Fitting a two-helix minibinder to a RuvC-like resolvase

This site on a RuvC-like resolvase from Caudoviricetes poses a problem of shape. Aromatic and aliphatic side chains spread across helices, loops and strands, with polar groups among them. A binder must cover that uneven, greasy surface without stranding a charge or a hydrogen-bonding group.

The target sequence is: MRWVSVDPGEEYVGFCAWEDDQVVECFATTPRESFDLLEEHQPRTLVVEEFRLYPDKAKSLSRTTLVTAQHVGALTYWAFLHHCPVYLQSASVKKPTAAYCRAHDLQLVPPGKGSHAQDAQVHGYHWLLRHQGKPAHQTDLFGQFPYTTGGGDLL

The 66-residue starting binder is: SIKEEFEKFYKRKMDFAVKMMKRIQELADAGNEKELKKLMKEFNKKWKEFDKESNLLMKKYLEESS

The predicted pose of the binder on its target:
């Protein structure tokens, strides 16, 4: 089953395409190009980081912050038009999930532009861990590095 | 239709985003950090409500299409 996880950003967007539990491709792209990629992949499920403002980071607020909110909205509208379920995930899942990936030798793509590519993959792993339940993450990633079963339960 | 309902919802959500971000930018330009943080929290609360409404409309749409 083809599905996609997205890490939205102002200039760059993390785009990670999956076939079941395997990454097909993962890279940083642009908001505009992300829709061309959605049309190419025709995903059955879309995982997107939810949009939030961060009051403790008000000084980093930019005029392009609205663009990110609009892009997330447009992704959900695209998904609606294509009967594609959308799962919105908090940014807070990224750090624990990345730590889990490192502890269990789950290969991550290089960070790319602003870490967007890697973060999109991390969102995808969180979705798999959440919806596949315990040991679903035992599936080999990329077929190159068998994962180890050294991790504990999630949830 | 559910499609028309979603389009009206989407417009309402995006119009809210434009209006609120303008107010937020004005507070940021004025250096009013306390009111800026309050308005950002107000935005997040309403945006979460919009996200929940989006999910309900999507669920309803998928059910009608099945």
């Amino acid at each position: 089953m083809r599905w996609v996880s997205v890490d939205p950003g102002e200039e760059y967007v993390g785009f990670c395409a999956w076939e079941d539990d395997q990454v097909v491709e993962c890279f940083a792209t642009t908001p505009r190009e992300s829709f061309d990629l959605l049309e190419e992949h025709q995903p059955r499920t879309l995982v997107v980081e939810e949009f939030r403002l961060y009051p403790d980071k008000a000084k980093s607020l930019s005029r392009t912050t609205l663009v990110t909110a609009q892009h997330v909205g447009a992704l959900t509208y695209w998904a609606f038009l294509h009967h594609c379920p959308v799962y919105l995930q908090s940014a807070s899942v990224k750090k624990p999930t990345a730590a889990y990936c490192r502890a269990h030798d789950l290969q991550l793509v290089p960070p790319g532009k602003g870490s967007h590519a890697q973060d999109a993959q991390v969102h995808g792993y969180h979705w798999l861990l959440r919806h596949q339940g315990k040991p679903a993450h035992q599936t080999d990633l990329f077929g190159q590095f068998p994962y180890t079963t050294g991790g504990g339960d999630l949830l | 239709s559910i499609k028309e309902e979603f389009e009206k919802f989407y417009k309402r959500k995006m119009d809210f985003a434009v209006k609120m971000m303008k107010r937020i930018q004005e507070l940021a330009d004025a250096g009013n950090e306390k009111e800026l943080k309050k308005l950002m929290k107000e935005f997040n609360k309403k945006w979460k409500e919009f996200d929940k409404e989006s999910n309900l409309l999507m669920k309803k749409y998928l059910e009608e299409s099945s």

All structures and effects here are computed, with each predicted complex scored at its interface, and none is measured. Every mutant is compared with the parent, the best design so far. Replacements are always in the binder.

Q: What happens with F6→M and D51→L?

A: The mutant is far inferior by the score, and cannot be placed reliably on the target. In the parent, F6 lies against target Y77 and F80, while D51 touches target L88 near the like-charged E50. Removing that acid sounds helpful, but its effect cannot be separated from losing the ring.

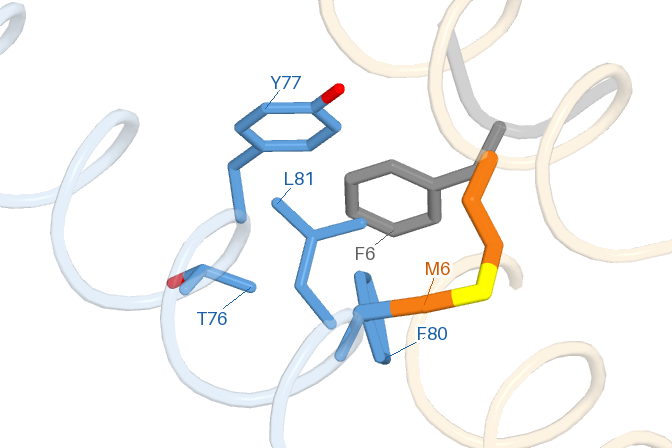
F6→M near target Y77 and F80, with the old side chain gray, the new one orange and target residues blue. Each close-up shows one of several predicted models, with close polar atoms joined by dashes; the discussion ignores those that don't recur across predictions.

Q: How do K3→I and L62→F fare?

A: By the score, they are inferior. F62 adds target F80 and C84 to the leucine's contacts with H83 and P85. However, I3 only grazes target F80, and binder I2 and Y10 lose target F80 and Y77 respectively. Losses along the first helix may outweigh gains on the second.

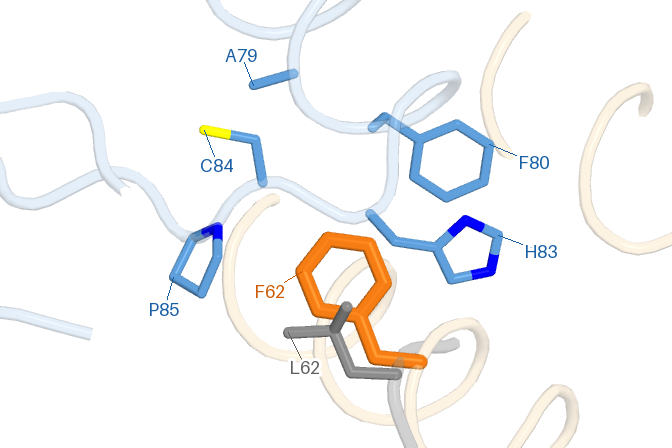
L62→F beside target F80, H83, C84 and P85.

Q: What about W47→M with M58→I?

A: This pair is far inferior, leaving no trustworthy model of the complex. W47 normally covers target F51 and A69, and M58 meets target A79 and F80. Losing a broad ring or introducing a branched side chain could each spoil the fit.

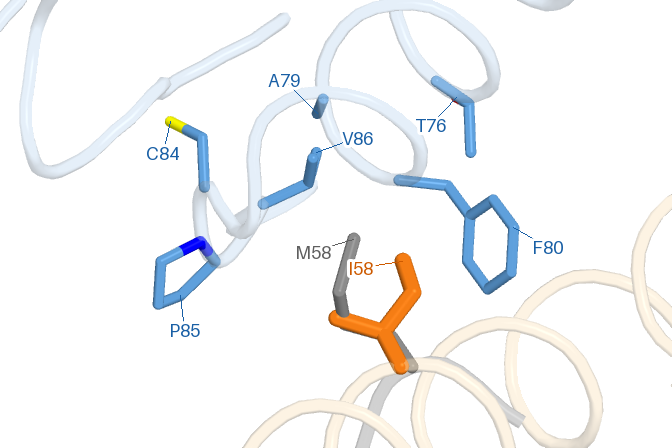
M58→I near target A79 and F80.

Q: Suppose we make K41→Y and F43→Y?

A: The score marks the mutant as far inferior, and its placement is uncertain. The parent's K41 rests on target P55, and its F43 on target F51 and L53. A hydroxyl might be unwelcome among those nonpolar groups, though the added bulk at 41 is also a suspect.

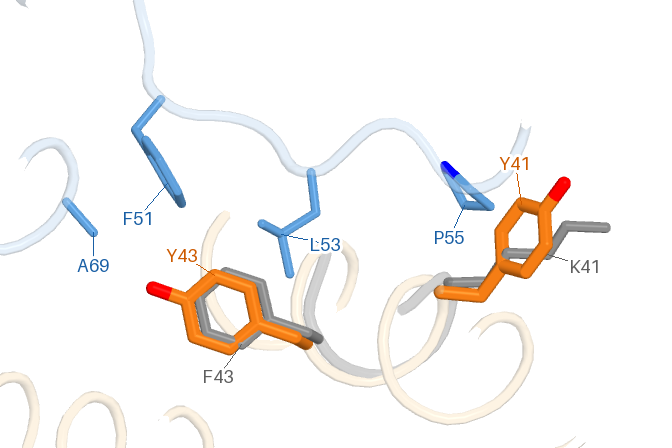
F43→Y and K41→Y near target F51, L53 and P55.

Q: And F6→W together with K37→M?

A: The result is far inferior. W6 adds target T76 to Y77 and F80, and M37 keeps the lysine's contact with target P55. Yet the binder shifts, separating its Y10 from target Y77 and its K41 from target P55. The larger ring may be accommodated at the expense of other contacts.

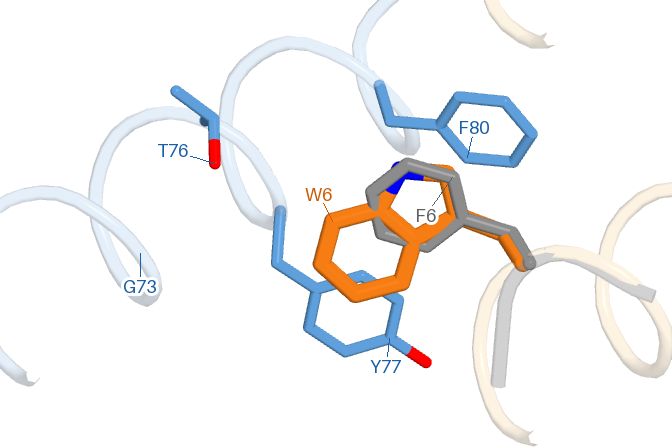
F6→W near target T76, Y77 and F80, with the two binders overlaid.

Q: Where do E7→Q and L62→A lead?

A: They give an inferior mutant. E7 hydrogen-bonds to target Y77, whereas Q7 hardly reaches it. A62 has no lasting contact where leucine meets target H83 and P85. Either loss could account for the result.

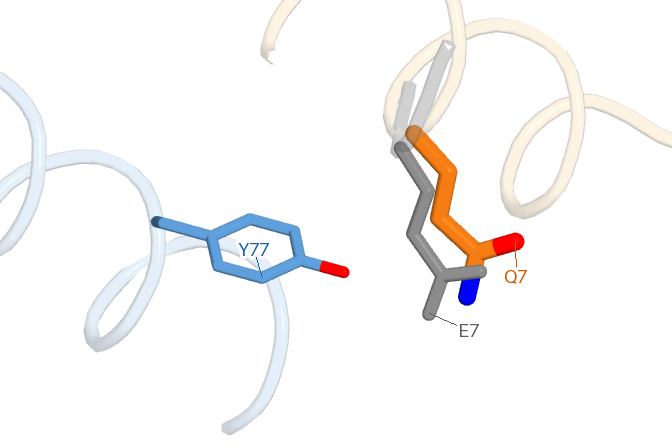
E7→Q beside target Y77.

Q: What follows from F6→T and Y61→N?

A: The score is about unchanged, so the parent stays. T6 still touches target Y77 and F80. N61 trades the tyrosine's hydrogen bond to target H83 for one to the F80 backbone. Binder E7 loses target Y77, but Y10 gains hydrogen bonds to target T76. New polar contacts may offset the two lost rings.

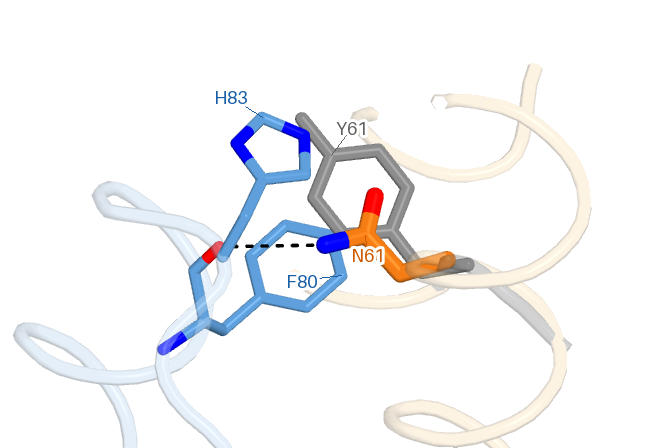
Y61→N beside target F80 and H83.

Q: How does K37→R with N55→D compare?

A: It is roughly level with the parent, which is retained. Arginine leans on target P55 as lysine does, probably using its similar hydrocarbon stem. N55 only brushes target V86, so little is lost when D55 makes no stable contact.

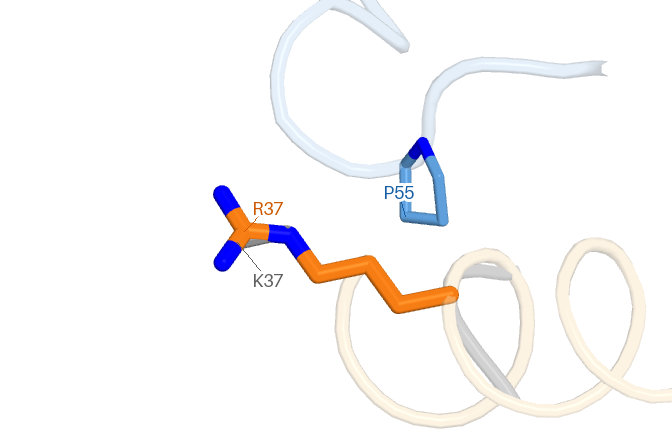
K37→R beside target P55.

Q: What do L36→F and S65→M bring?

A: Their mutant is far inferior by the score. F36 touches target K59 as well as A58, while M65 stays against target H83 without the serine's hydrogen bond. Binder M21 exchanges target L53 and T65 for F51, and Q25 gains a bond to the target L61 backbone. The new contacts apparently fail to repay the old ones.

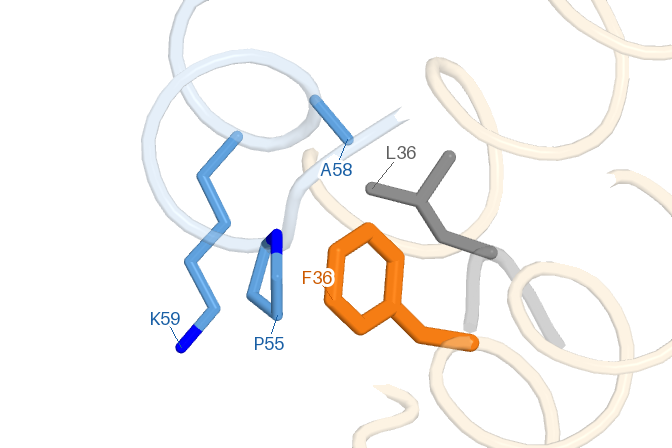
L36→F near target P55, A58 and K59.

Q: Now what of K3→V and F6→L?

A: The score rates them far inferior. V3 loses target F80, and L6 keeps F80 but loses Y77. Binder I2 and M58 also let go of target F80 and A79 respectively. Coverage of this aromatic patch thins, a plausible cause.

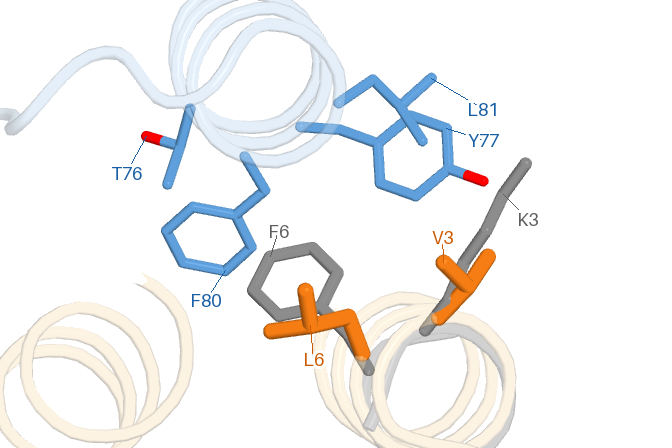
F6→L and K3→V near target Y77, F80 and L81.

Q: What if we combine A17→I and M58→L?

A: The combination is far inferior. I17 reaches target A69, where alanine merely skims L66, and L58 exchanges target A79 for P85 while keeping F80. Binder E7 loses its bond to target Y77, and M21 loses target L53. Extra bulk at 17 may displace the first helix.

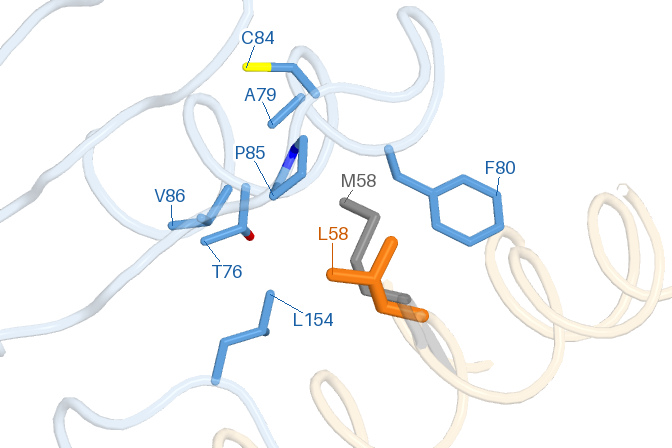
M58→L among target A79, F80 and P85.

Q: What comes of Q25→M and Y61→K?

A: This mutant is superior by the score and becomes the parent. M25 settles against target S62, which glutamine scarcely touches. K61 loses the tyrosine's bond to target H83, but lies along F80 and H83 and hydrogen-bonds to the F80 backbone. Binder M40 also gains target L61. Flexible side chains may suit both spots, although neither replacement is tested alone.

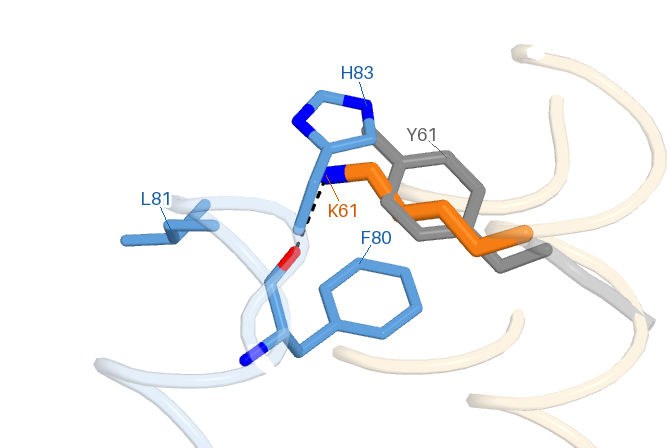
Y61→K beside target F80, L81 and H83.

Q: How do I24→E and D51→R perform?

A: They are far inferior, with no dependable binding arrangement predicted. I24 sits at the fringe of target L53 and L61, an awkward setting for a charge. D51 touches target L88, and arginine there might pair with target E50, but it also brings bulk near target R52. Either replacement could be responsible.

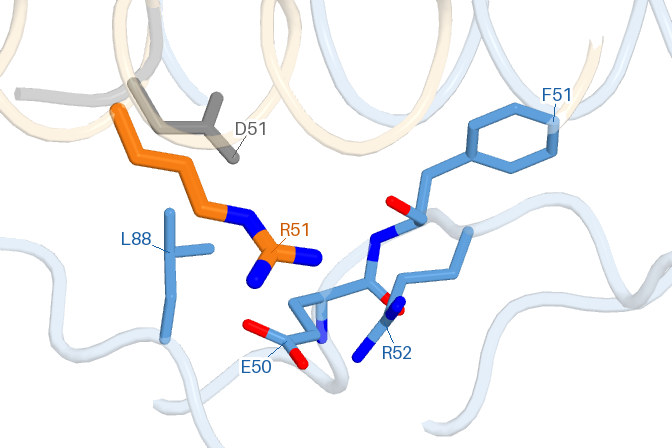
D51→R near target E50, R52 and L88, overlaid on the parent complex.

Q: What is the effect of K3→D and F6→Y?

A: By the score the mutant is superior, and it takes over as parent. Y6 keeps the phenylalanine's contacts with target Y77 and F80, while D3 retains only a faint touch on F80. Binder E7 loses target Y77, and K61 loses its bond to the target backbone. These contacts do not explain the gain.

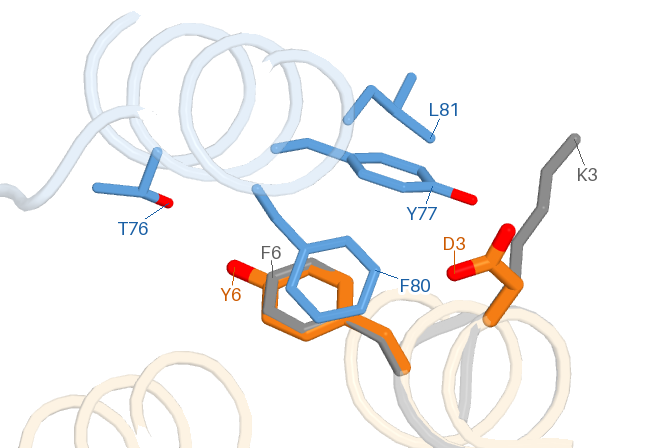
F6→Y and K3→D near target Y77 and F80.

Q: What about L36→V paired with M58→L?

A: The two designs score about alike, and the parent stands. V36 largely withdraws from target A58. L58 keeps target F80 and swaps A79 and C84 for P85 and V86. This tolerance casts suspicion on A17→I in the earlier pairing, though the parents differ.

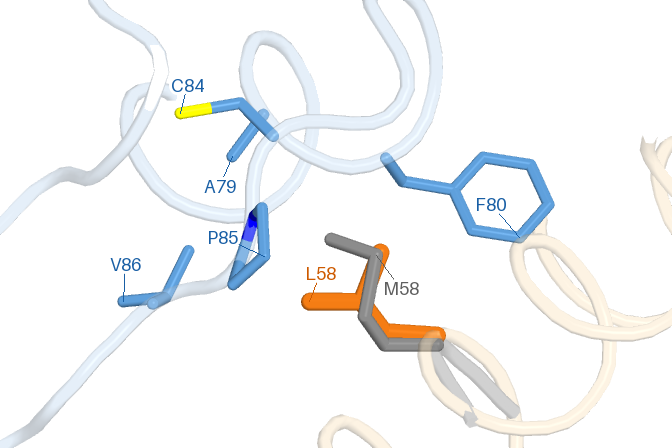
M58→L among target A79, F80, P85 and V86.

Q: And if we make Y6→F and L57→V?

A: The mutant is inferior by the score, so the parent remains. Either ring at 6 meets target Y77 and F80, and either residue at 57 just grazes F80. Binder M58 loses target C84. The result fits a preference for tyrosine at 6, but L57→V prevents a clean test.

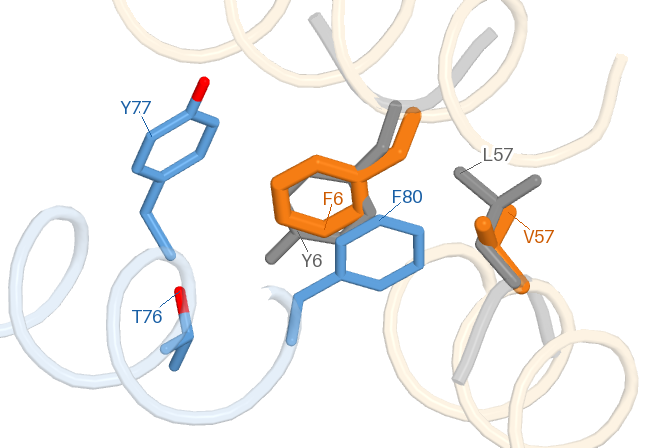
Y6→F and L57→V near target T76, Y77 and F80.

The best design carries K3→D, F6→Y, Q25→M and Y61→K. It is far superior to the start by the score, and its interface is predicted with confidence.

Its sequence is: SIDEEYEKFYKRKMDFAVKMMKRIMELADAGNEKELKKLMKEFNKKWKEFDKESNLLMKKKLEESS

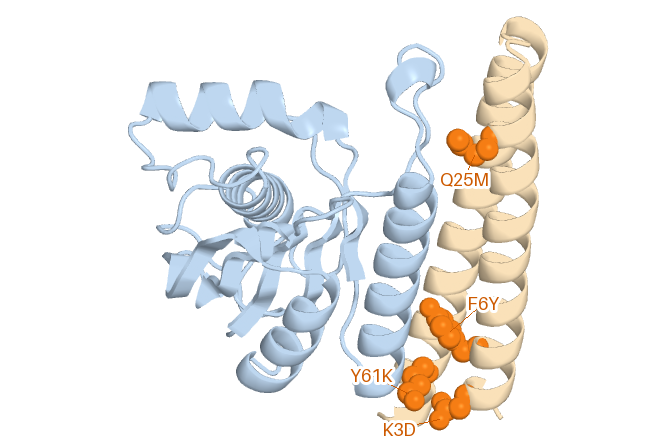
The final complex, with the target pale blue, the binder pale orange and side chains that differ from the start as orange spheres.

What does this target want? The predictions favor broad, mostly nonpolar coverage. On the binder's first helix, I2, Y6 and Y10 cover the patch around target Y77 and F80, while M14, M21 and M25 continue along the target to S62. Tyrosine at 6 belongs to the best design, although threonine is tolerated alongside N61.

On the second helix, the models favor keeping M40, F43 and W47 against target F51, L53 and their neighbors, with N44 hydrogen-bonding to the target L53 backbone. Lysine or arginine at 37 suits target P55. Around target F80 and H83, they favor methionine or leucine at 58, lysine at 61, leucine at 62 and a small hydrogen-bonding serine at 65.

Because replacements come in pairs, the warnings are tentative. The predictions argue against added bulk at 17 and 36, a charge at 24, disturbing the rings at 43 and 47, and leucine or arginine at 51. Above all, they disfavor a local gain in contact that costs the binder its fit elsewhere.